# Mutations in a nanobody designed against ribosomal protein L38E

The target is the 50S ribosomal protein L38E from Thermoproteota, and the binder is a 112-residue nanobody (VHH).

Target sequence: MPKEVKTVEEFLEAAKRASECRVKKSYVYVKTENGVEKRPILKVKARTRRYLYTLKFEDYEKGLEFAKQLKDMVAKGEVCGGNLVVLDKDVEQQLS

Starting nanobody: EVQLVESGGGLVQAGGSLRLSCVASGITVRDSLLAWYRQPPGNERDWVATIFGSILEYADSVKGRFTVSRDNAKNTLYLQMNSLEPEDTATYYCWDFRNRIWGQGTLVTVSS

Computed backbone of the complex, before any changes:
């Protein structure tokens, strides 16, 4: 079941119990005075048995900063069962 | 070998301000996920604030009154507490997520 969390603290608690984490670029549509604008966001997800915990970063660059640190934690086996999936090639390049 | 040492607690009147410090060794504050927690007398530890790179997060009960910051040259985390209320009375701890290390805490008492 999907479940949204609102803070990095909540996400990392779920990630300690997760078998896998995912990083996905998404978009939101924002109405401006000049029409509808498409804005990138970053989502991080932690797969547990019951829930796919999702933290949304509406500030894409802050999301990338978090994802870099998450990648390091995953590489050291601290969270996500040591498994991270980056679902977008451009995001993967930005995290390297 | 990781050590966190809080300081700056004390007795303060309601409406007052106080700045707490957490000096770190064995980790680099700039690169760490660090948080402030507090434990009111007779209660469990409650999350207060988190700093991680440019990410700053606050519990609803302290938003607008508390500010977390760091000084990377001194390897120190700060919690600036303004507009203090008696309900803010607690022992304040800093926390390093990756090493699962607490500091020993600093007591803040807010009198009415």

The site is mostly helical, comprising target residues Val8, Glu9 and Leu12 and a face running from Lys62 to Lys76. Strand residue Phe57 and loop residues Lys6, Thr7 and Glu78 complete it.

All structures and effects on binding are computed, not measured. Numbering is sequential along each chain, without an antibody numbering scheme. Each variant mutates the working design, the best nanobody so far, and is compared with it.

## 1. Ile55Leu

For the Ile55Leu variant, we expect much weaker binding. In CDR2, Ile55 rests against target Val8 and Phe66, whereas the leucine variant yields no reliable complex. Both side chains are hydrophobic, so the altered branching may fit poorly in this setting.

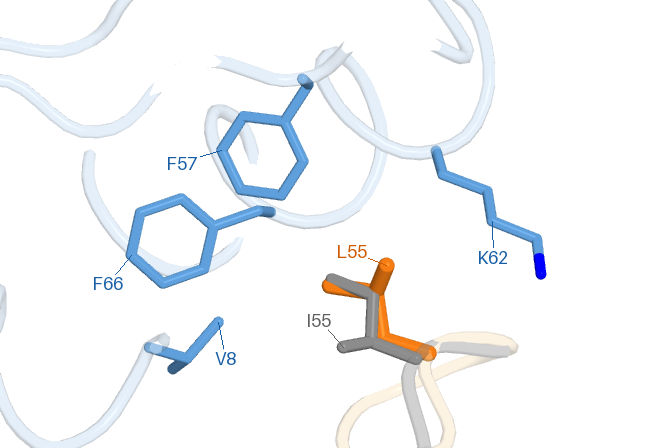
Ile55Leu near target Val8, Phe57, Lys62 and Phe66, with the old side chain gray, the new one orange and target residues blue. The close-ups each come from a single predicted structure, whose polar contacts are dashed; the discussion ignores those that don't recur across predictions.

## 2. Phe52Val

Predicted binding under Phe52Val is improved. Phe52 in CDR2 contacts target Phe66 and Gln69, and valine retains only Gln69. The lost contact does not explain the gain, although a smaller side chain may let the loop settle more easily. Val52 enters the working design.

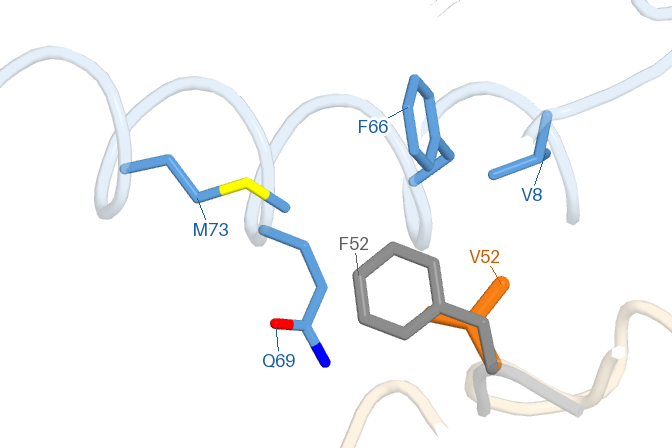
Phe52Val near target Val8, Phe66, Gln69 and Met73.

## 3. Asp31Asn

With Asp31Asn, modelled binding is essentially unchanged. Asp31 in CDR1 forms a backbone hydrogen bond with target Gln69, which asparagine only grazes, while binder Leu33 gains contact with target Met73. These changes may offset each other, and Asp31 stays.

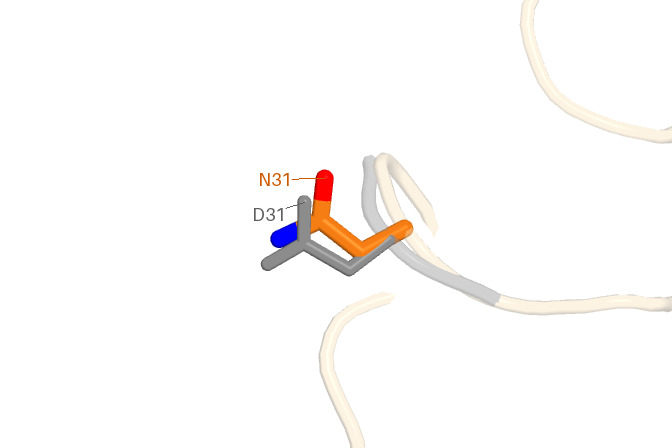
Asp31Asn, with no target residue close enough to be drawn.

## 4. Glu57Arg

Glu57Arg causes predicted binding to deteriorate sharply. Glu57 in CDR2 lies against target Thr7 and Val8 and hydrogen-bonds to the Val8 backbone. The arginine variant has no dependable placement, plausibly because this longer side chain cannot accept a hydrogen bond as glutamate does.

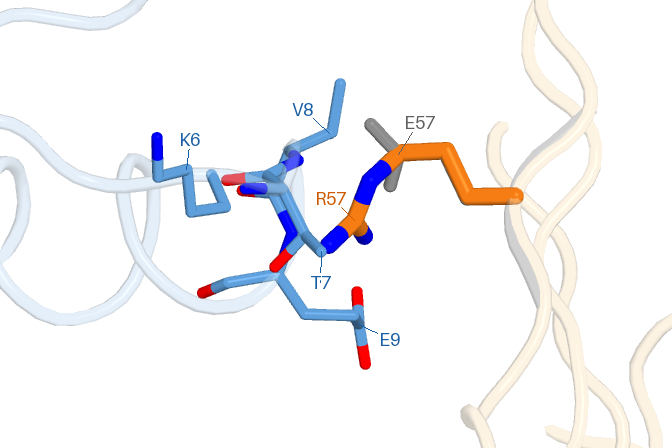
Glu57Arg laid onto the earlier design's pose, near target Lys6, Thr7, Val8 and Glu9.

## 5. Ile55Leu, Glu57Gln and Phe97Tyr

Together, Ile55Leu, Glu57Gln and Phe97Tyr strengthen computed binding. Ile55 by now contacts target Phe57, Lys62 and Phe66, and leucine keeps the first two. Binder Gln57 preserves the glutamate's packing and hydrogen bond. In CDR3, Tyr97 retains target Leu12, gives up Lys16 and adds a hydrogen bond to Glu9, for which its hydroxyl is well suited.

Elsewhere, binder Thr50 meets target Val8, Val52 meets target Phe66, and Arg98 hydrogen-bonds to target Gln69. Binder Leu33 leaves target Leu12, and binder Arg100 no longer sits near the like-charged target Lys16.

All three mutations are carried forward, and none can be credited individually. The contrast with variant 1 suggests that the effect of Leu55 depends on its surroundings.

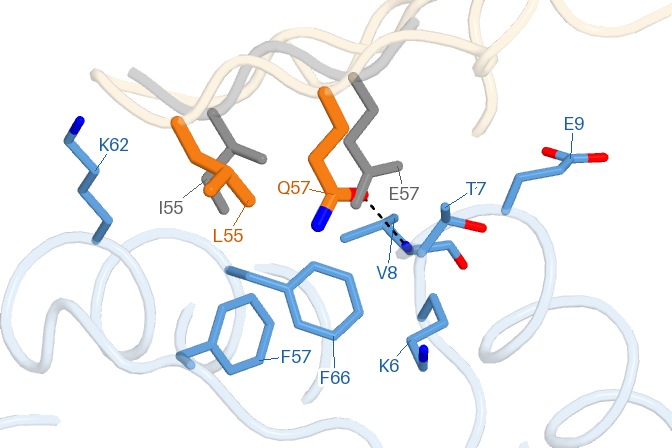
Ile55Leu and Glu57Gln near target Thr7, Val8, Phe57, Lys62 and Phe66.

## 6. Gln57Asn

For Gln57Asn, we expect far weaker binding. The shorter amide keeps the hydrogen bond to the target Val8 backbone but loses its packing against Thr7 and Val8. Binder Arg100 also returns toward target Lys16. The hydrogen bond alone appears insufficient, and Gln57 is retained.

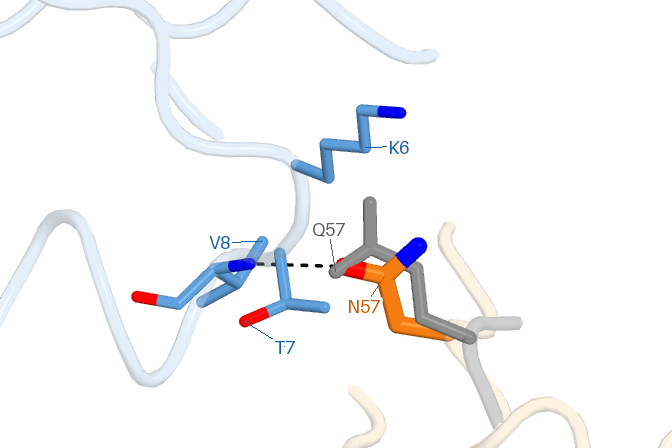
Gln57Asn near target Lys6, Thr7 and Val8.

## 7. Ser54Tyr, Leu55Arg and Tyr97His

Under Ser54Tyr, Leu55Arg and Tyr97His, predicted binding is severely impaired, and no credible complex forms. The replaced residues supply hydrogen bonds to target Glu65 (Ser54), packing against target Phe57 and Lys62 (Leu55), and contacts with target Glu9 and Leu12 (Tyr97). Added bulk, a positive charge beside Lys62 or a shorter ring could each contribute.

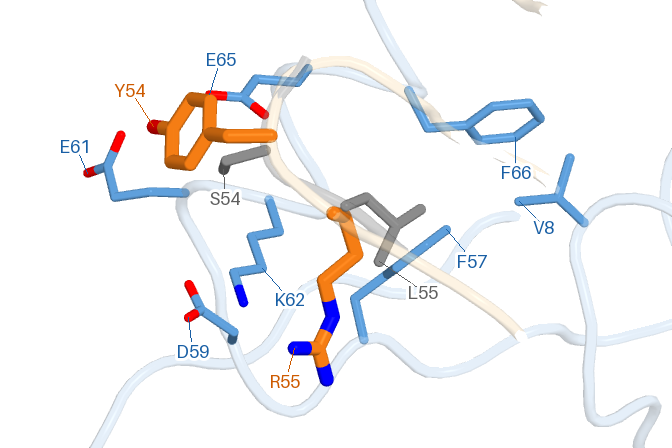
Leu55Arg and Ser54Tyr laid onto the earlier design's pose, near target Phe57, Lys62, Glu65 and Phe66.

## 8. Ser32Phe

With Ser32Phe, computed binding holds steady. Either side chain at this CDR1 position only brushes target Gln69, so the ring finds little to pack against. Binder Leu33 gains target Val8, while the hydrogen bond from binder Tyr37 to target Glu9 and the salt bridge from binder Arg98 to target Glu78 are lost. Ser32 stays.

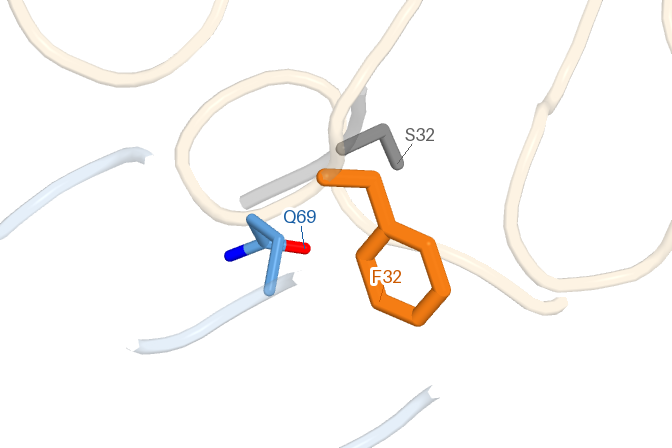
Ser32Phe near target Gln69.

## 9. Leu33Ile, Gln57Asp and Tyr97Phe

Combining Leu33Ile, Gln57Asp and Tyr97Phe lowers predicted binding. Ile33 adds target Leu12 and Met73 to the existing Gln69 contact. Asp57 keeps the glutamine's contacts, so shortness alone does not explain variant 6. Phe97 packs against target Leu12, Lys16, Met73 and Val79 but cannot hydrogen-bond to Glu9.

Binder Thr50 bonds to target Glu9 instead and leaves Val8. Binder Val52 loses target Phe66, Arg98 loses its hydrogen bond to target Gln69, and Arg100 approaches target Lys16. The added packing apparently fails to compensate, and the set is discarded.

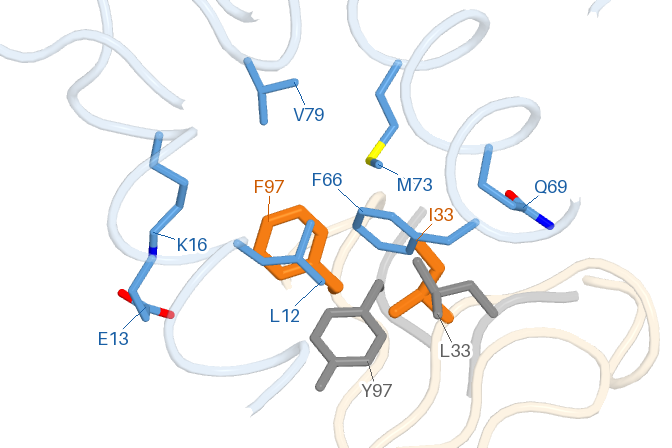
Tyr97Phe and Leu33Ile near target Leu12, Lys16, Gln69, Met73 and Val79.

## 10. Ser54Asn

Ser54Asn leaves modelled binding about as it is. Serine's backbone and side-chain hydrogen bonds with target Glu65 give way to packing against target Lys62. Those bonds therefore seem replaceable, but the exchange brings no advantage and Ser54 remains.

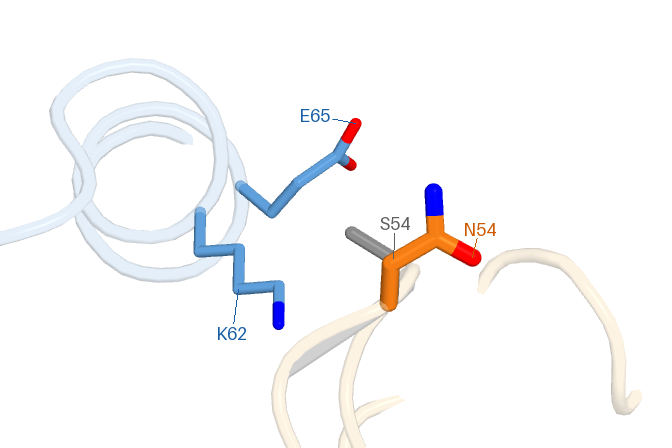
Ser54Asn near target Lys62 and Glu65.

## 11. Gly53Ile

For Gly53Ile, we expect much weaker binding. Glycine in CDR2 hardly reaches target Glu65, whereas isoleucine packs against it. Binder Thr50 loses target Val8, and binder Val52 loses target Gln69. A branched side chain may displace the loop or restrict a backbone shape that glycine permits.

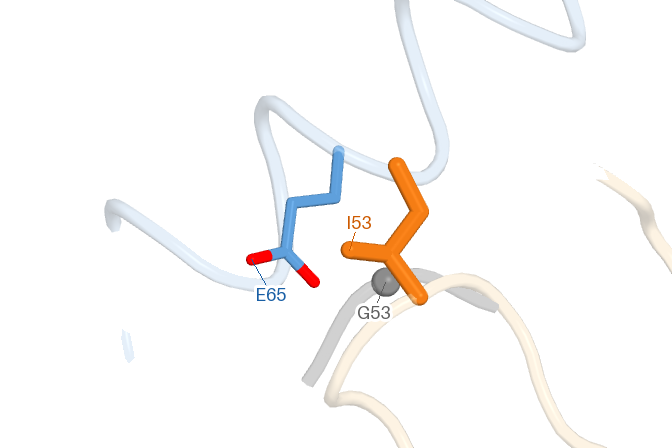
Gly53Ile near target Glu65.

## 12. Leu33Ile, Gly53Tyr and Gln57His

Predicted binding under Leu33Ile, Gly53Tyr and Gln57His is greatly impaired. With no reliable placement, the original contacts with target Gln69, Thr7 and Val8 cannot be followed. Bulk at binder position 53 is a plausible cause given variant 11, but the three effects cannot be separated.

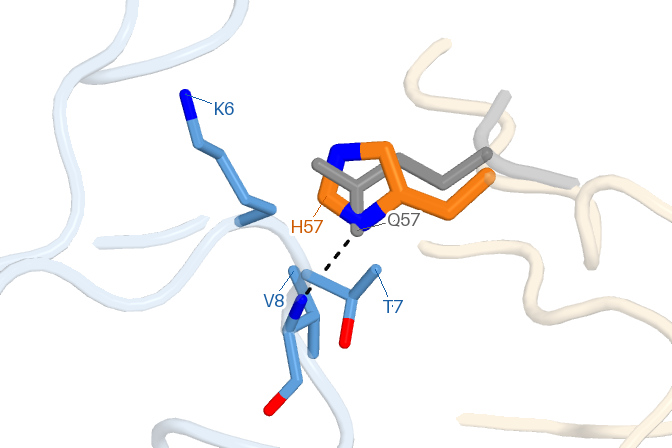
Gln57His near target Lys6, Thr7 and Val8.

## 13. Leu33Ser

With Leu33Ser, computed binding deteriorates sharply. Leu33 in CDR1 rests on target Gln69, and the serine variant gives no convincing complex. A small polar residue probably leaves a gap beside the target's nonpolar Leu12, Phe66 and Met73.

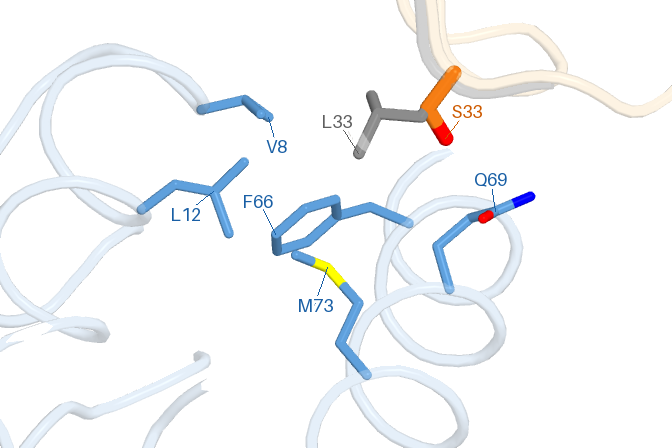
Leu33Ser laid onto the earlier design's pose, near target Leu12, Phe66, Gln69 and Met73.

## 14. Leu55Phe

Leu55Phe reduces predicted binding. The ring keeps target Phe57 and Lys62 and also reaches Val8. Binder Gln57 stops packing against target Val8 and gains a hydrogen bond to the target Lys6 backbone. The larger residue may crowd its neighbor, and Leu55 is kept.

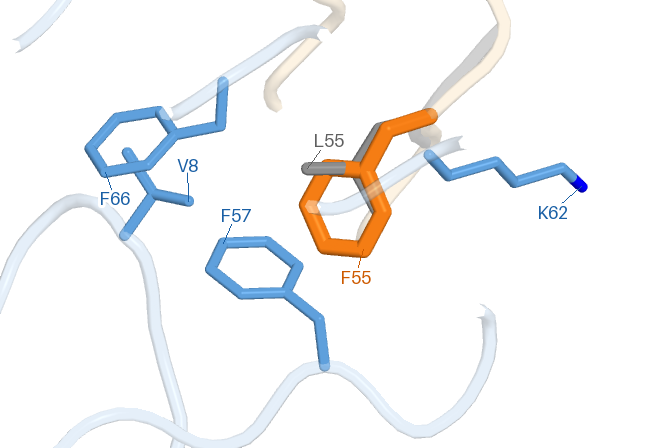
Leu55Phe near target Val8, Phe57, Lys62 and Phe66.

## 15. Tyr97Arg

Tyr97Arg greatly weakens modelled binding, leaving no dependable pose. Tyrosine both hydrogen-bonds to target Glu9 and covers target Leu12. Arginine could in principle pair with Glu9, but it lacks the ring and may be repelled by target Lys16.

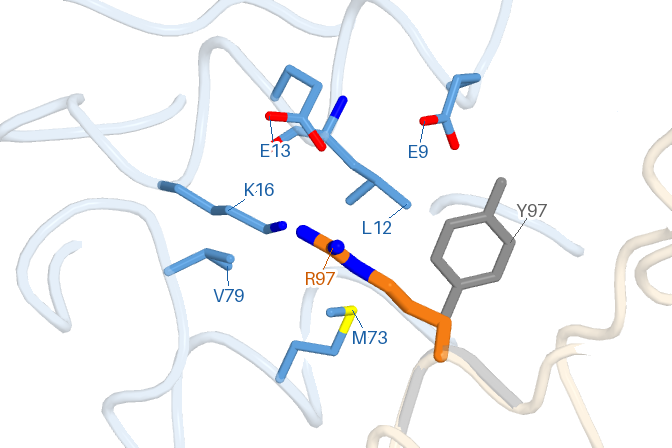
Tyr97Arg laid onto the earlier design's pose, near target Glu9, Leu12, Glu13 and Lys16.

## 16. Leu56Ile

For Leu56Ile, we expect stronger binding. Neither side chain at this CDR2 position makes lasting contact with the target. Binder Arg98 gains packing against target Gln69 and loses its salt bridge to Glu78. These contacts do not clearly explain the gain, which may reflect a change in loop shape. Ile56 is carried forward.

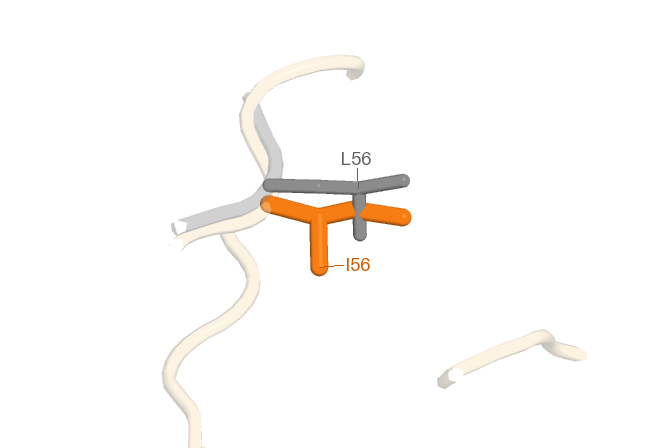
Leu56Ile, with no target residue close enough to be drawn.

## Final design and target preferences

The best design is variant 16, carrying Phe52Val, Ile55Leu, Leu56Ile, Glu57Gln and Phe97Tyr. Its interface is modelled with confidence, and its predicted binding is far stronger than that of the starting nanobody.

Final sequence: EVQLVESGGGLVQAGGSLRLSCVASGITVRDSLLAWYRQPPGNERDWVATIVGSLIQYADSVKGRFTVSRDNAKNTLYLQMNSLEPEDTATYYCWDYRNRIWGQGTLVTVSS

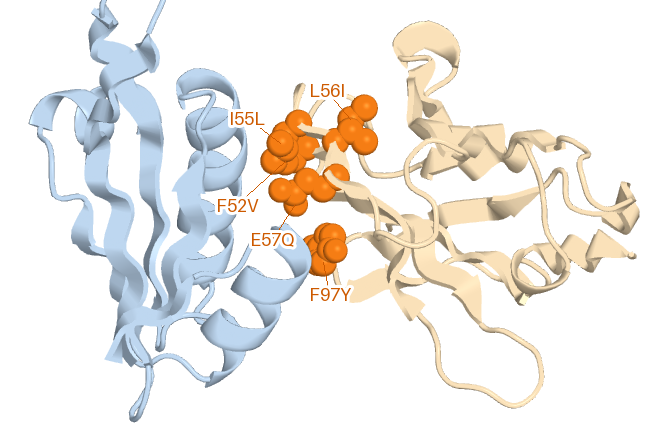
The final complex, with the target pale blue, the binder pale orange and side chains that differ from the start shown as orange spheres.

In CDR2, the predictions favor a compact valine at 52 against target Phe66 and Gln69, glycine at 53, and a small polar residue at 54 near target Glu65. In the final context they favor leucine at 55 against target Phe57 and Lys62, followed by isoleucine at 56. Position 57 suits a side chain such as glutamine that both packs against target Thr7 and bonds to the Val8 backbone.

Elsewhere, they favor a hydrophobic residue at binder position 33 and tyrosine at 97, spanning target Glu9 and Leu12. Three unvaried binder residues also carry the interface: Tyr37 bonds to target Glu9, Trp47 packs against target Thr7 and Glu9, and Arg98 engages target Gln69, Asp72 and Met73. Binder positions 31 and 32 appear tolerant.

The predictions disfavor bulk at binder position 53, phenylalanine at 55, asparagine at 57, serine at 33, and arginine at 57 or 97.